Nanobody recognition of the helical face of RADIALIS

A tyrosine projected from one helix of the plant protein RADIALIS, amid a hydrophobic surface bordered by charged side chains. This was the site addressed by the nanobody studied here. All complexes were computer models, and every binding outcome was a prediction drawn from them rather than a measurement.

Target sequence: MASNSISSSSWTTKQNKQFEKALAVYDKDTPDRWQNIARAVGGKSAEEVKRHYEILVEDLNRIESG

Starting nanobody: QVQLVESGGGLVQAGGSLRLSCGASGTSGIPFYMGWYRQASGKQRELVASIFFLGETKYADSVKGRFTISRDNAKNTVYLQMNSLKPEDTAVYYCKARTLEDLERYAYWGQGTQVTVSS

Predicted complex (target, then binder):
Amino acid sequence: MASNSISSSSWTTKQNKQFEKALAVYDKDTPDRWQNIARAVGGKSAEEVKRHYEILVEDLNRIESG
Amino acid sequence: QVQLVESGGGLVQAGGSLRLSCGASGTSGIPFYMGWYRQASGKQRELVASIFFLGETKYADSVKGRFTISRDNAKNTVYLQMNSLKPEDTAVYYCKARTLEDLERYAYWGQGTQVTVSS
């Protein structure tokens, strides 16, 4: 495997809890929002946490479509 | 764990407006997803509008341009502003929420609030 990146679908329950807590803290549209969230989560980059959020939105939109 | 309380329903004439509120309370998790669903007599419950924690929205085609969903994260409250109401909008409106902890496993529902639009 050429990359050490973990896909956003491999988030643990603990990481998701930390993600949720960090979202509540960094809920403003600031340039460093995702960097601050990633720092709080641990083991994920700013890009990975932003993509995690986007994937959750996309997945829920599919589930909730009627 | 999460409790949802709807308010703001009632009887209104066609062309009128109502604003629904749904407050989320509990000791766990923020509601990552919140939405309004409605069920008219004899029909299936349908999505009306939804909003994610950072403000991404979605609307049913039947309400676009007339209804606006918004949220206040400090109050854990979601609102549905309903303008230009039609008799076809008559339904019980339900608030729904999903926390990140329980995201795909189950959702929390309010008890519903009746909206009746008379001609």

Residues were numbered sequentially along each chain, not by an antibody scheme. In each round a script mutated the nanobody, and the variant was compared with the parent sequence, the best design up to that point.

Round 1. Ile30Phe and Glu56Asp were tried together. In CDR1, Ile30 had rested on target Glu20 and hydrogen-bonded to it through the backbone; in CDR2, Glu56 had packed against and hydrogen-bonded to target Tyr53. The pair was expected to reduce affinity and was dropped. Phe30 only grazed Glu20, while the shorter Asp56 kept the hydrogen bond without the packing. Either loss could have been responsible.

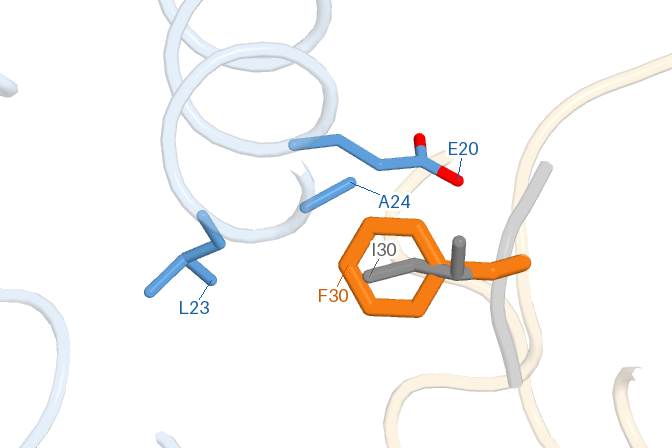
Ile30Phe beside target Glu20, Leu23 and Ala24, with the old side chain gray, the new one orange and target residues blue. These views use one predicted model apiece and draw its polar contacts as dashes; some don't hold up in repeat predictions, and the text doesn't count them.

Round 2. Ile30Phe, again at the contact with target Glu20, was combined with Leu103Gly in CDR3, where the leucine had covered target Leu56 and Leu60. The prediction was a less stable complex, so the parent stayed. Neither new residue held a steady contact. Binder Glu104 moved against Leu60, apparently without making up for the lost packing.

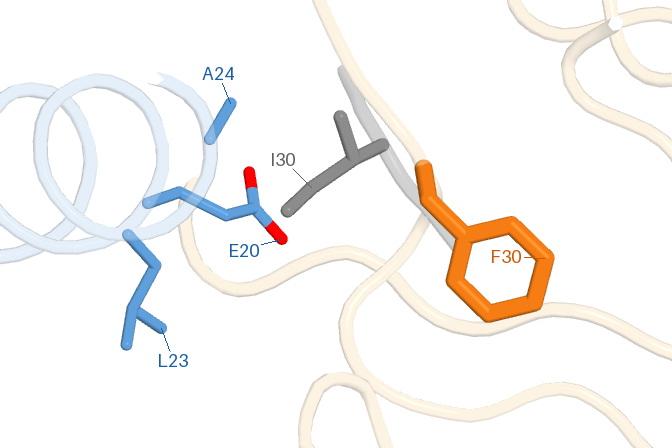
Ile30Phe with target Glu20, Leu23 and Ala24.

Round 3. Phe52Met altered a CDR2 residue lying on target Val57, Leu60 and Asn61, and Lys96Arg altered a CDR3 residue salt-bridged to target Glu64. Together they were expected to enhance affinity, and the variant became the parent sequence. Both new residues kept the same partners, so the contacts did not explain the gain. Flexible methionine may have fitted more closely, or arginine may have engaged the carboxylate better.

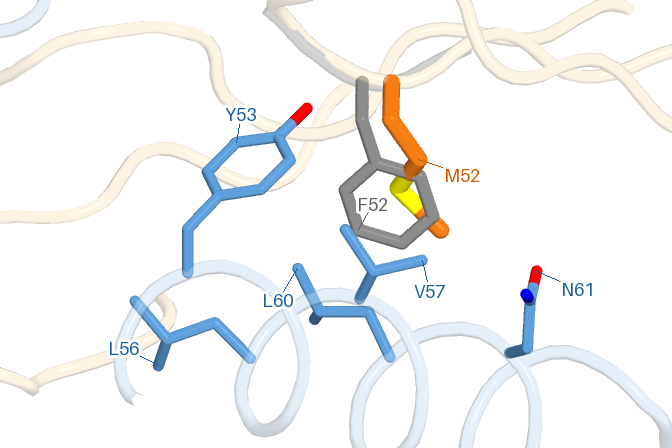
Phe52Met with target Tyr53, Leu56, Val57, Leu60 and Asn61.

Round 4. The mutations were Phe32Trp and Asp102Asn. Phe32 in CDR1 had lain on target Leu23, Tyr53, Leu56, Val57 and Leu60; Asp102 in CDR3 had formed a salt bridge with target Lys17 and a backbone hydrogen bond to the nearby, like-charged Glu20. This variant was predicted to destabilize the complex greatly and was discarded. Trp32 reached target Phe19 but left Val57, and Asn102 merely brushed target Thr13 and Glu20. Losing the salt bridge plausibly mattered, as might the bulkier ring.

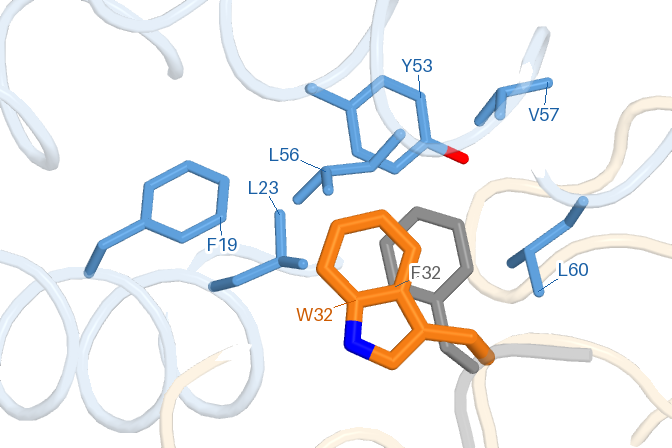
Phe32Trp with target Phe19, Leu23, Tyr53, Leu56, Val57 and Leu60.

Round 5. Phe32Met, at the same hydrophobic patch, came with Leu54Phe and Leu103Gly. Leu54 in CDR2 had nestled among target Leu23, Asp27, Arg33, Trp34 and Tyr53, hydrogen-bonding to the last through its backbone. Leu103 by now touched target Asn16, with a backbone hydrogen bond to Glu20. Affinity was expected to rise, and all three mutations were carried forward. Phe54 added target Ile37, Met32 retained Tyr53, Leu56 and Leu60, and Gly103 kept the backbone bond. Binder Lys58 also met target Asn61. Better overall fit was a possible cause, though no mutation was isolated.

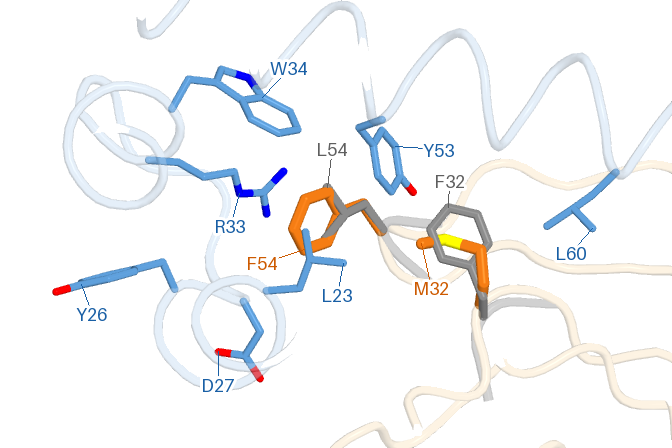
Leu54Phe and Phe32Met with target Leu23, Asp27, Arg33, Trp34, Tyr53 and Leu60.

Round 6. Met32Tyr, Phe54Leu and Asp102Gly replaced, respectively, the methionine on target Tyr53, Leu56 and Leu60, the ring beside target Trp34, and the partner of target Lys17. A large predicted loss of affinity left the parent in place. Tyr32 scarcely reached the two leucines, Leu54 gave up Ile37, and Gly102 kept only its backbone bond to Glu20. Some contacts with target Asn61 and Glu64 also disappeared. Poor packing of the tyrosine and the missing salt bridge were likely contributors.

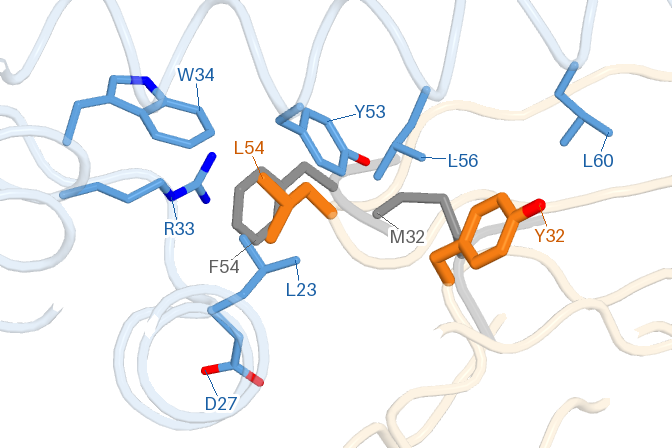
Phe54Leu and Met32Tyr with target Leu23, Trp34, Tyr53, Leu56 and Leu60.

Round 7. Phe54Tyr added a hydroxyl to the ring in the pocket by target Trp34, while Glu101Arg reversed a CDR3 charge that only skimmed target Glu20. The combination was predicted to destabilize the complex severely and was rejected. No reliable binding mode emerged, so new contacts could not be assigned. The pocket may have lacked room for a hydroxyl, but the arginine could not be excluded.

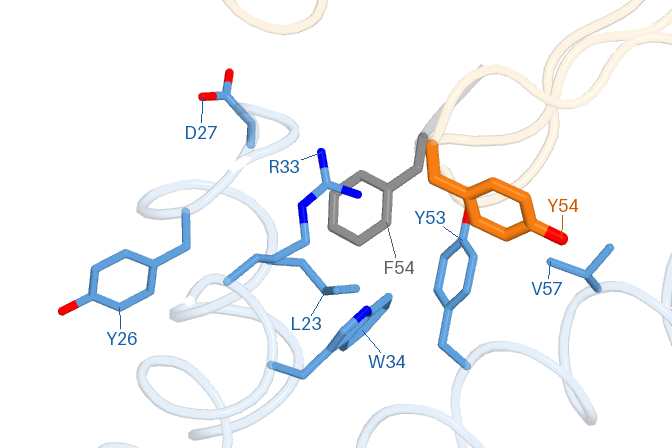
Phe54Tyr, overlaid on the parent's pose, with target Leu23, Asp27, Arg33, Trp34 and Tyr53.

Round 8. The same positions, one in the target's Trp34 pocket and one at the edge of its Glu20, received Phe54Leu and Glu101Leu. Expected affinity was essentially unchanged, and the parent was retained. Leu54 made the pocket contacts except that with Ile37, Leu101 remained peripheral, and binder Phe53 gained target Asp27. The pocket therefore seemed to accept either hydrophobic residue, unless the two mutations offset each other.

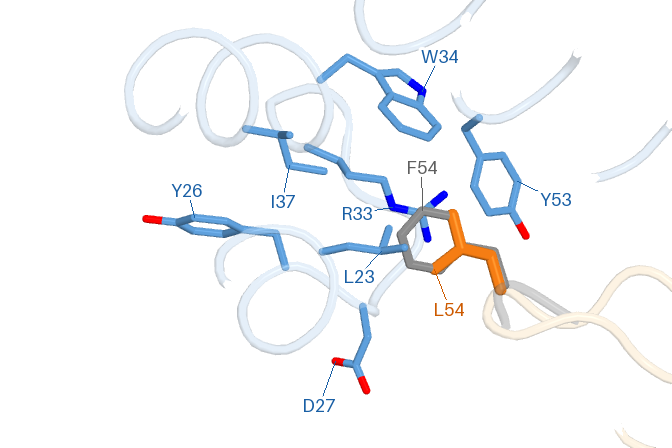
Phe54Leu with target Leu23, Asp27, Arg33, Trp34, Ile37 and Tyr53.

Round 9. Tyr33Asp and Gly103Ala followed. Tyr33 in CDR1 had lain across target Leu60 and Glu64, and Gly103 had made its backbone bond to target Glu20. The variant was expected to reduce affinity sharply and went no further. The nanobody shifted: Asp33 touched only Leu60, Ala103 lost the bond and grazed target Trp11 and Asn16, and binder Met32 left Tyr53 and Leu60 for Leu23. A carboxylate was probably ill suited to a spot between a leucine and a glutamate.

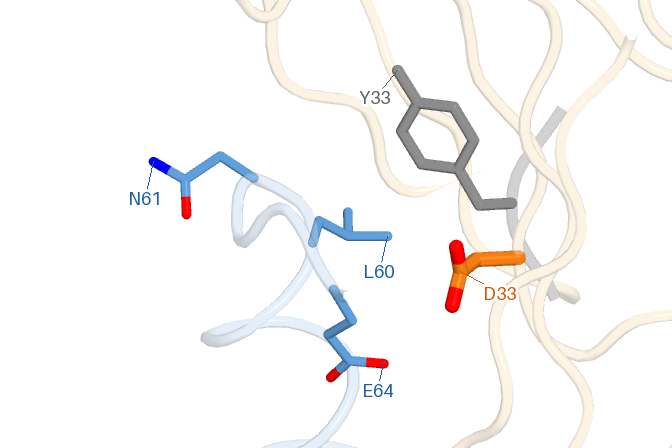
Tyr33Asp with target Leu60, Asn61 and Glu64.

Round 10. Arg96Asn changed the residue salt-bridged to target Glu64, and Leu100Ala shortened a CDR3 side chain resting on target Glu20 and Leu56. Marked destabilization was predicted, and neither was kept. Asn96 had no lasting contact, and Ala100 touched only Leu56. Binder Arg98 also lost its salt bridge to Glu64, despite new contacts with target Leu60 and Ile63. The collapse of charge pairing offered a likely reason, alongside thinner packing.

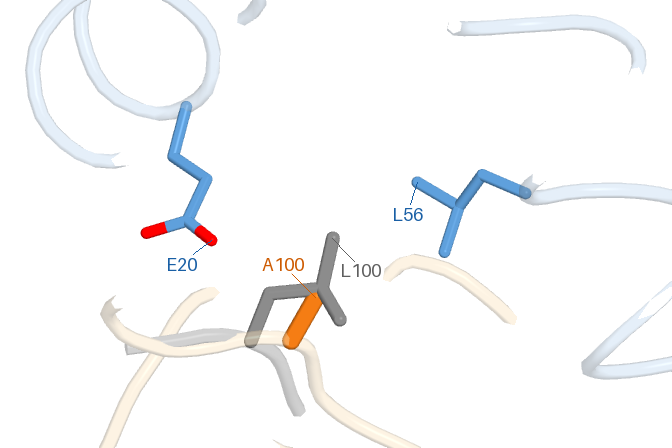
Leu100Ala with target Glu20 and Leu56.

Round 11. Glu56His and Arg96Pro replaced the side chains bonded to target Tyr53 and Glu64, respectively. Affinity was expected to fall steeply, so the parent stood. The modeling produced no trustworthy pose. Proline could not pair with Glu64 and may have distorted the base of CDR3; the histidine's share was unknown.

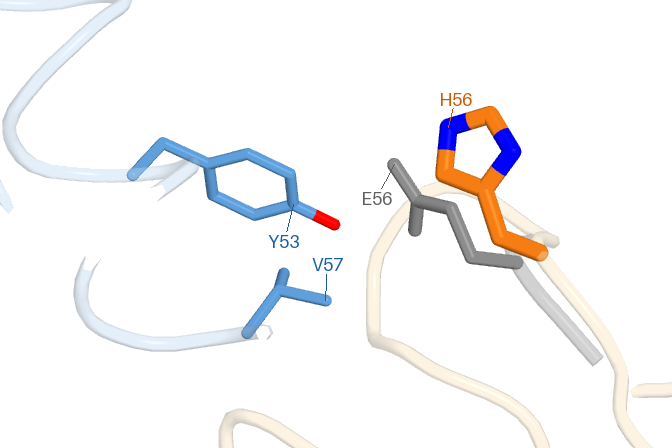
Glu56His, overlaid on the parent's pose, with target Tyr53 and Val57.

Round 12. Ile30Phe, Tyr33Leu and Arg105Tyr were combined. Ile30 had touched target Glu20, Tyr33 had covered target Leu60 and Glu64, and Arg105 in CDR3 had formed a salt bridge with target Asp59. Predicted stability stayed about level, and the parent was kept. This time Phe30 settled on target Leu23 and Ala24, while Leu33 held only Leu60. Tyr105 hydrogen-bonded to Asp59 and spread over Leu56, Leu60 and Ile63. New packing may have balanced the lost ion pair.

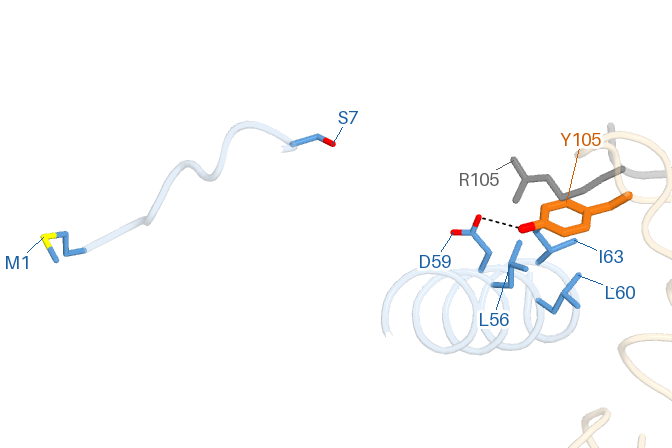
Arg105Tyr with target Leu56, Asp59, Leu60 and Ile63.

Round 13. Tyr33Val, Phe54Leu and Glu101Ile altered the contact with target Leu60 and Glu64, the occupant of the target's Trp34 pocket, and the light touch on target Glu20. The set was expected to reduce affinity substantially and was abandoned. Val33 lay on target Val57, Leu60 and Asn61, and the binder's framework Tyr37 lost its hydrogen bonds to Glu64. Leu54 and Ile101 behaved much like the leucines in round 8, making the short, branched valine the likeliest cause.

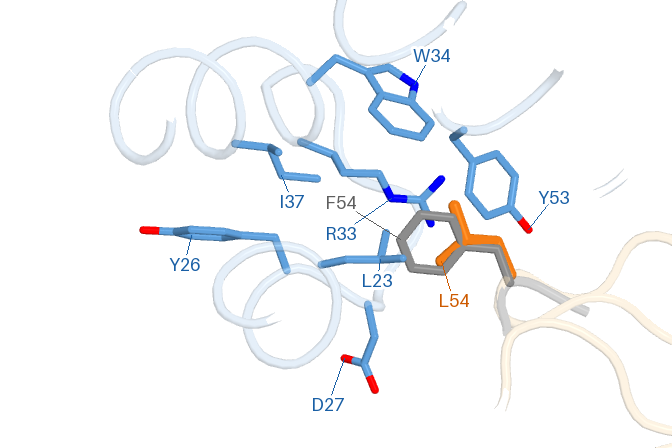
Phe54Leu with target Leu23, Asp27, Arg33, Trp34, Ile37 and Tyr53.

Round 14. Phe53Leu changed a CDR2 ring lying on target Leu23 and Ala24. With it came Glu56Asp, at the hydrogen bond to target Tyr53, and Arg105Gly, at the salt bridge to target Asp59. The complex was predicted to be far less stable, and the variant was set aside. It had no dependable pose. Shrinking three interface side chains together may have removed too much support.

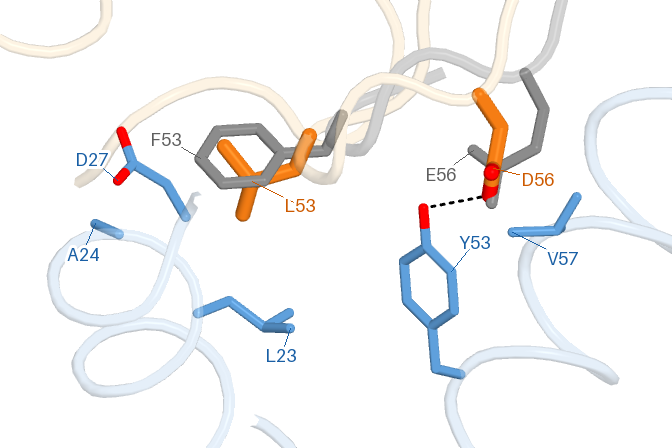
Phe53Leu and Glu56Asp with target Leu23, Ala24, Asp27, Tyr53 and Val57.

Round 15. Ile30Leu and Glu101Ile both lay by target Glu20, which Ile30 had packed against and Glu101 had only brushed. The pair was predicted to stabilize the complex and entered the parent sequence. Leu30 kept Glu20 and extended to target Leu23 and Ala24, while binder Phe54 gained target Lys28 and Asp29. Ile101 stayed marginal. Broader packing may have helped, as may removing a negative charge near Glu20, although neither feature had brought a predicted gain in earlier combinations.

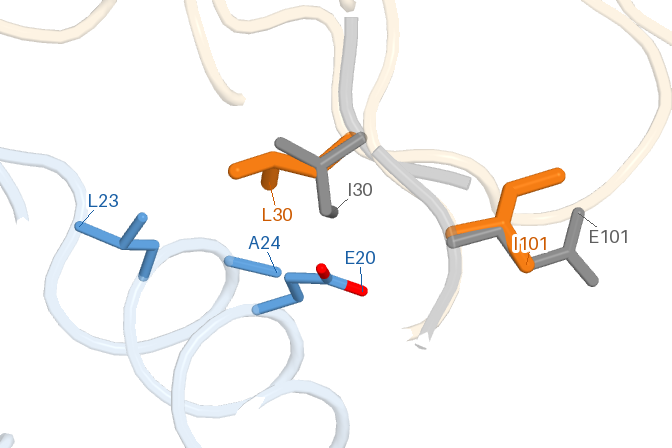
Ile30Leu and Glu101Ile with target Glu20, Leu23 and Ala24.

Round 16. Arg96Ser, Asp102Val and Gly103Ser all fell in CDR3. Arg96 had paired with target Glu64 and Asp102 with target Lys17, and both Asp102 and Gly103 had made backbone bonds to target Glu20. A major reduction in affinity was expected, and the parent remained. No credible pose was found, plausibly because salt bridges were removed at both ends of the site.

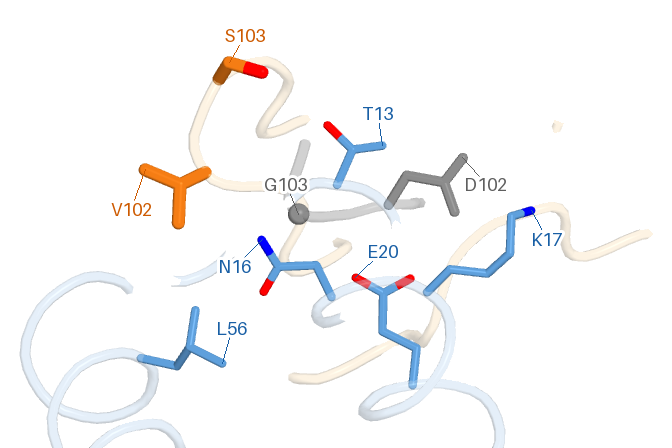
Asp102Val and Gly103Ser, overlaid on the parent's pose, with target Thr13, Asn16, Lys17 and Glu20.

The best design was that of round 15, carrying Ile30Leu, Phe32Met, Phe52Met, Leu54Phe, Lys96Arg, Glu101Ile and Leu103Gly. Its interface was modeled with confidence, and it was expected to have much higher affinity than the starting nanobody.

Final nanobody: QVQLVESGGGLVQAGGSLRLSCGASGTSGLPMYMGWYRQASGKQRELVASIMFFGETKYADSVKGRFTISRDNAKNTVYLQMNSLKPEDTAVYYCRARTLIDGERYAYWGQGTQVTVSS

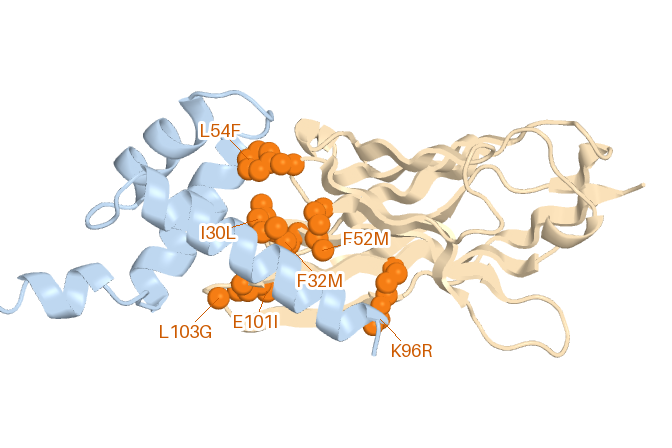
The final complex, with the target pale blue, the nanobody pale orange and side chains that differ from the start as orange spheres.

Overall, the predictions favored a hydrophobic center held between charge pairs. In the center, they favored methionine at binder positions 32 and 52 over the helix bearing target Tyr53 and Leu60, phenylalanine or leucine at 54 in the target's Trp34 pocket, and Leu30 and Phe53 on target Leu23. Binder Glu56 supplied a hydrogen bond to target Tyr53, and Leu100 covered target Leu56. At the edges, they favored binder Arg96, supported by Arg98 and Tyr37, against target Glu64, and Asp102 against target Lys17, with Gly103 bonding to target Glu20. Target Asp59 accepted arginine or tyrosine at binder position 105, and position 33 took tyrosine or leucine.

Because mutations always came in groups, the warnings were inferences. On the binder, the predictions argued against removing the charge at 96 or 102, placing tryptophan or tyrosine at 32, using aspartate or valine at 33, and adding a hydroxyl to the ring at 54.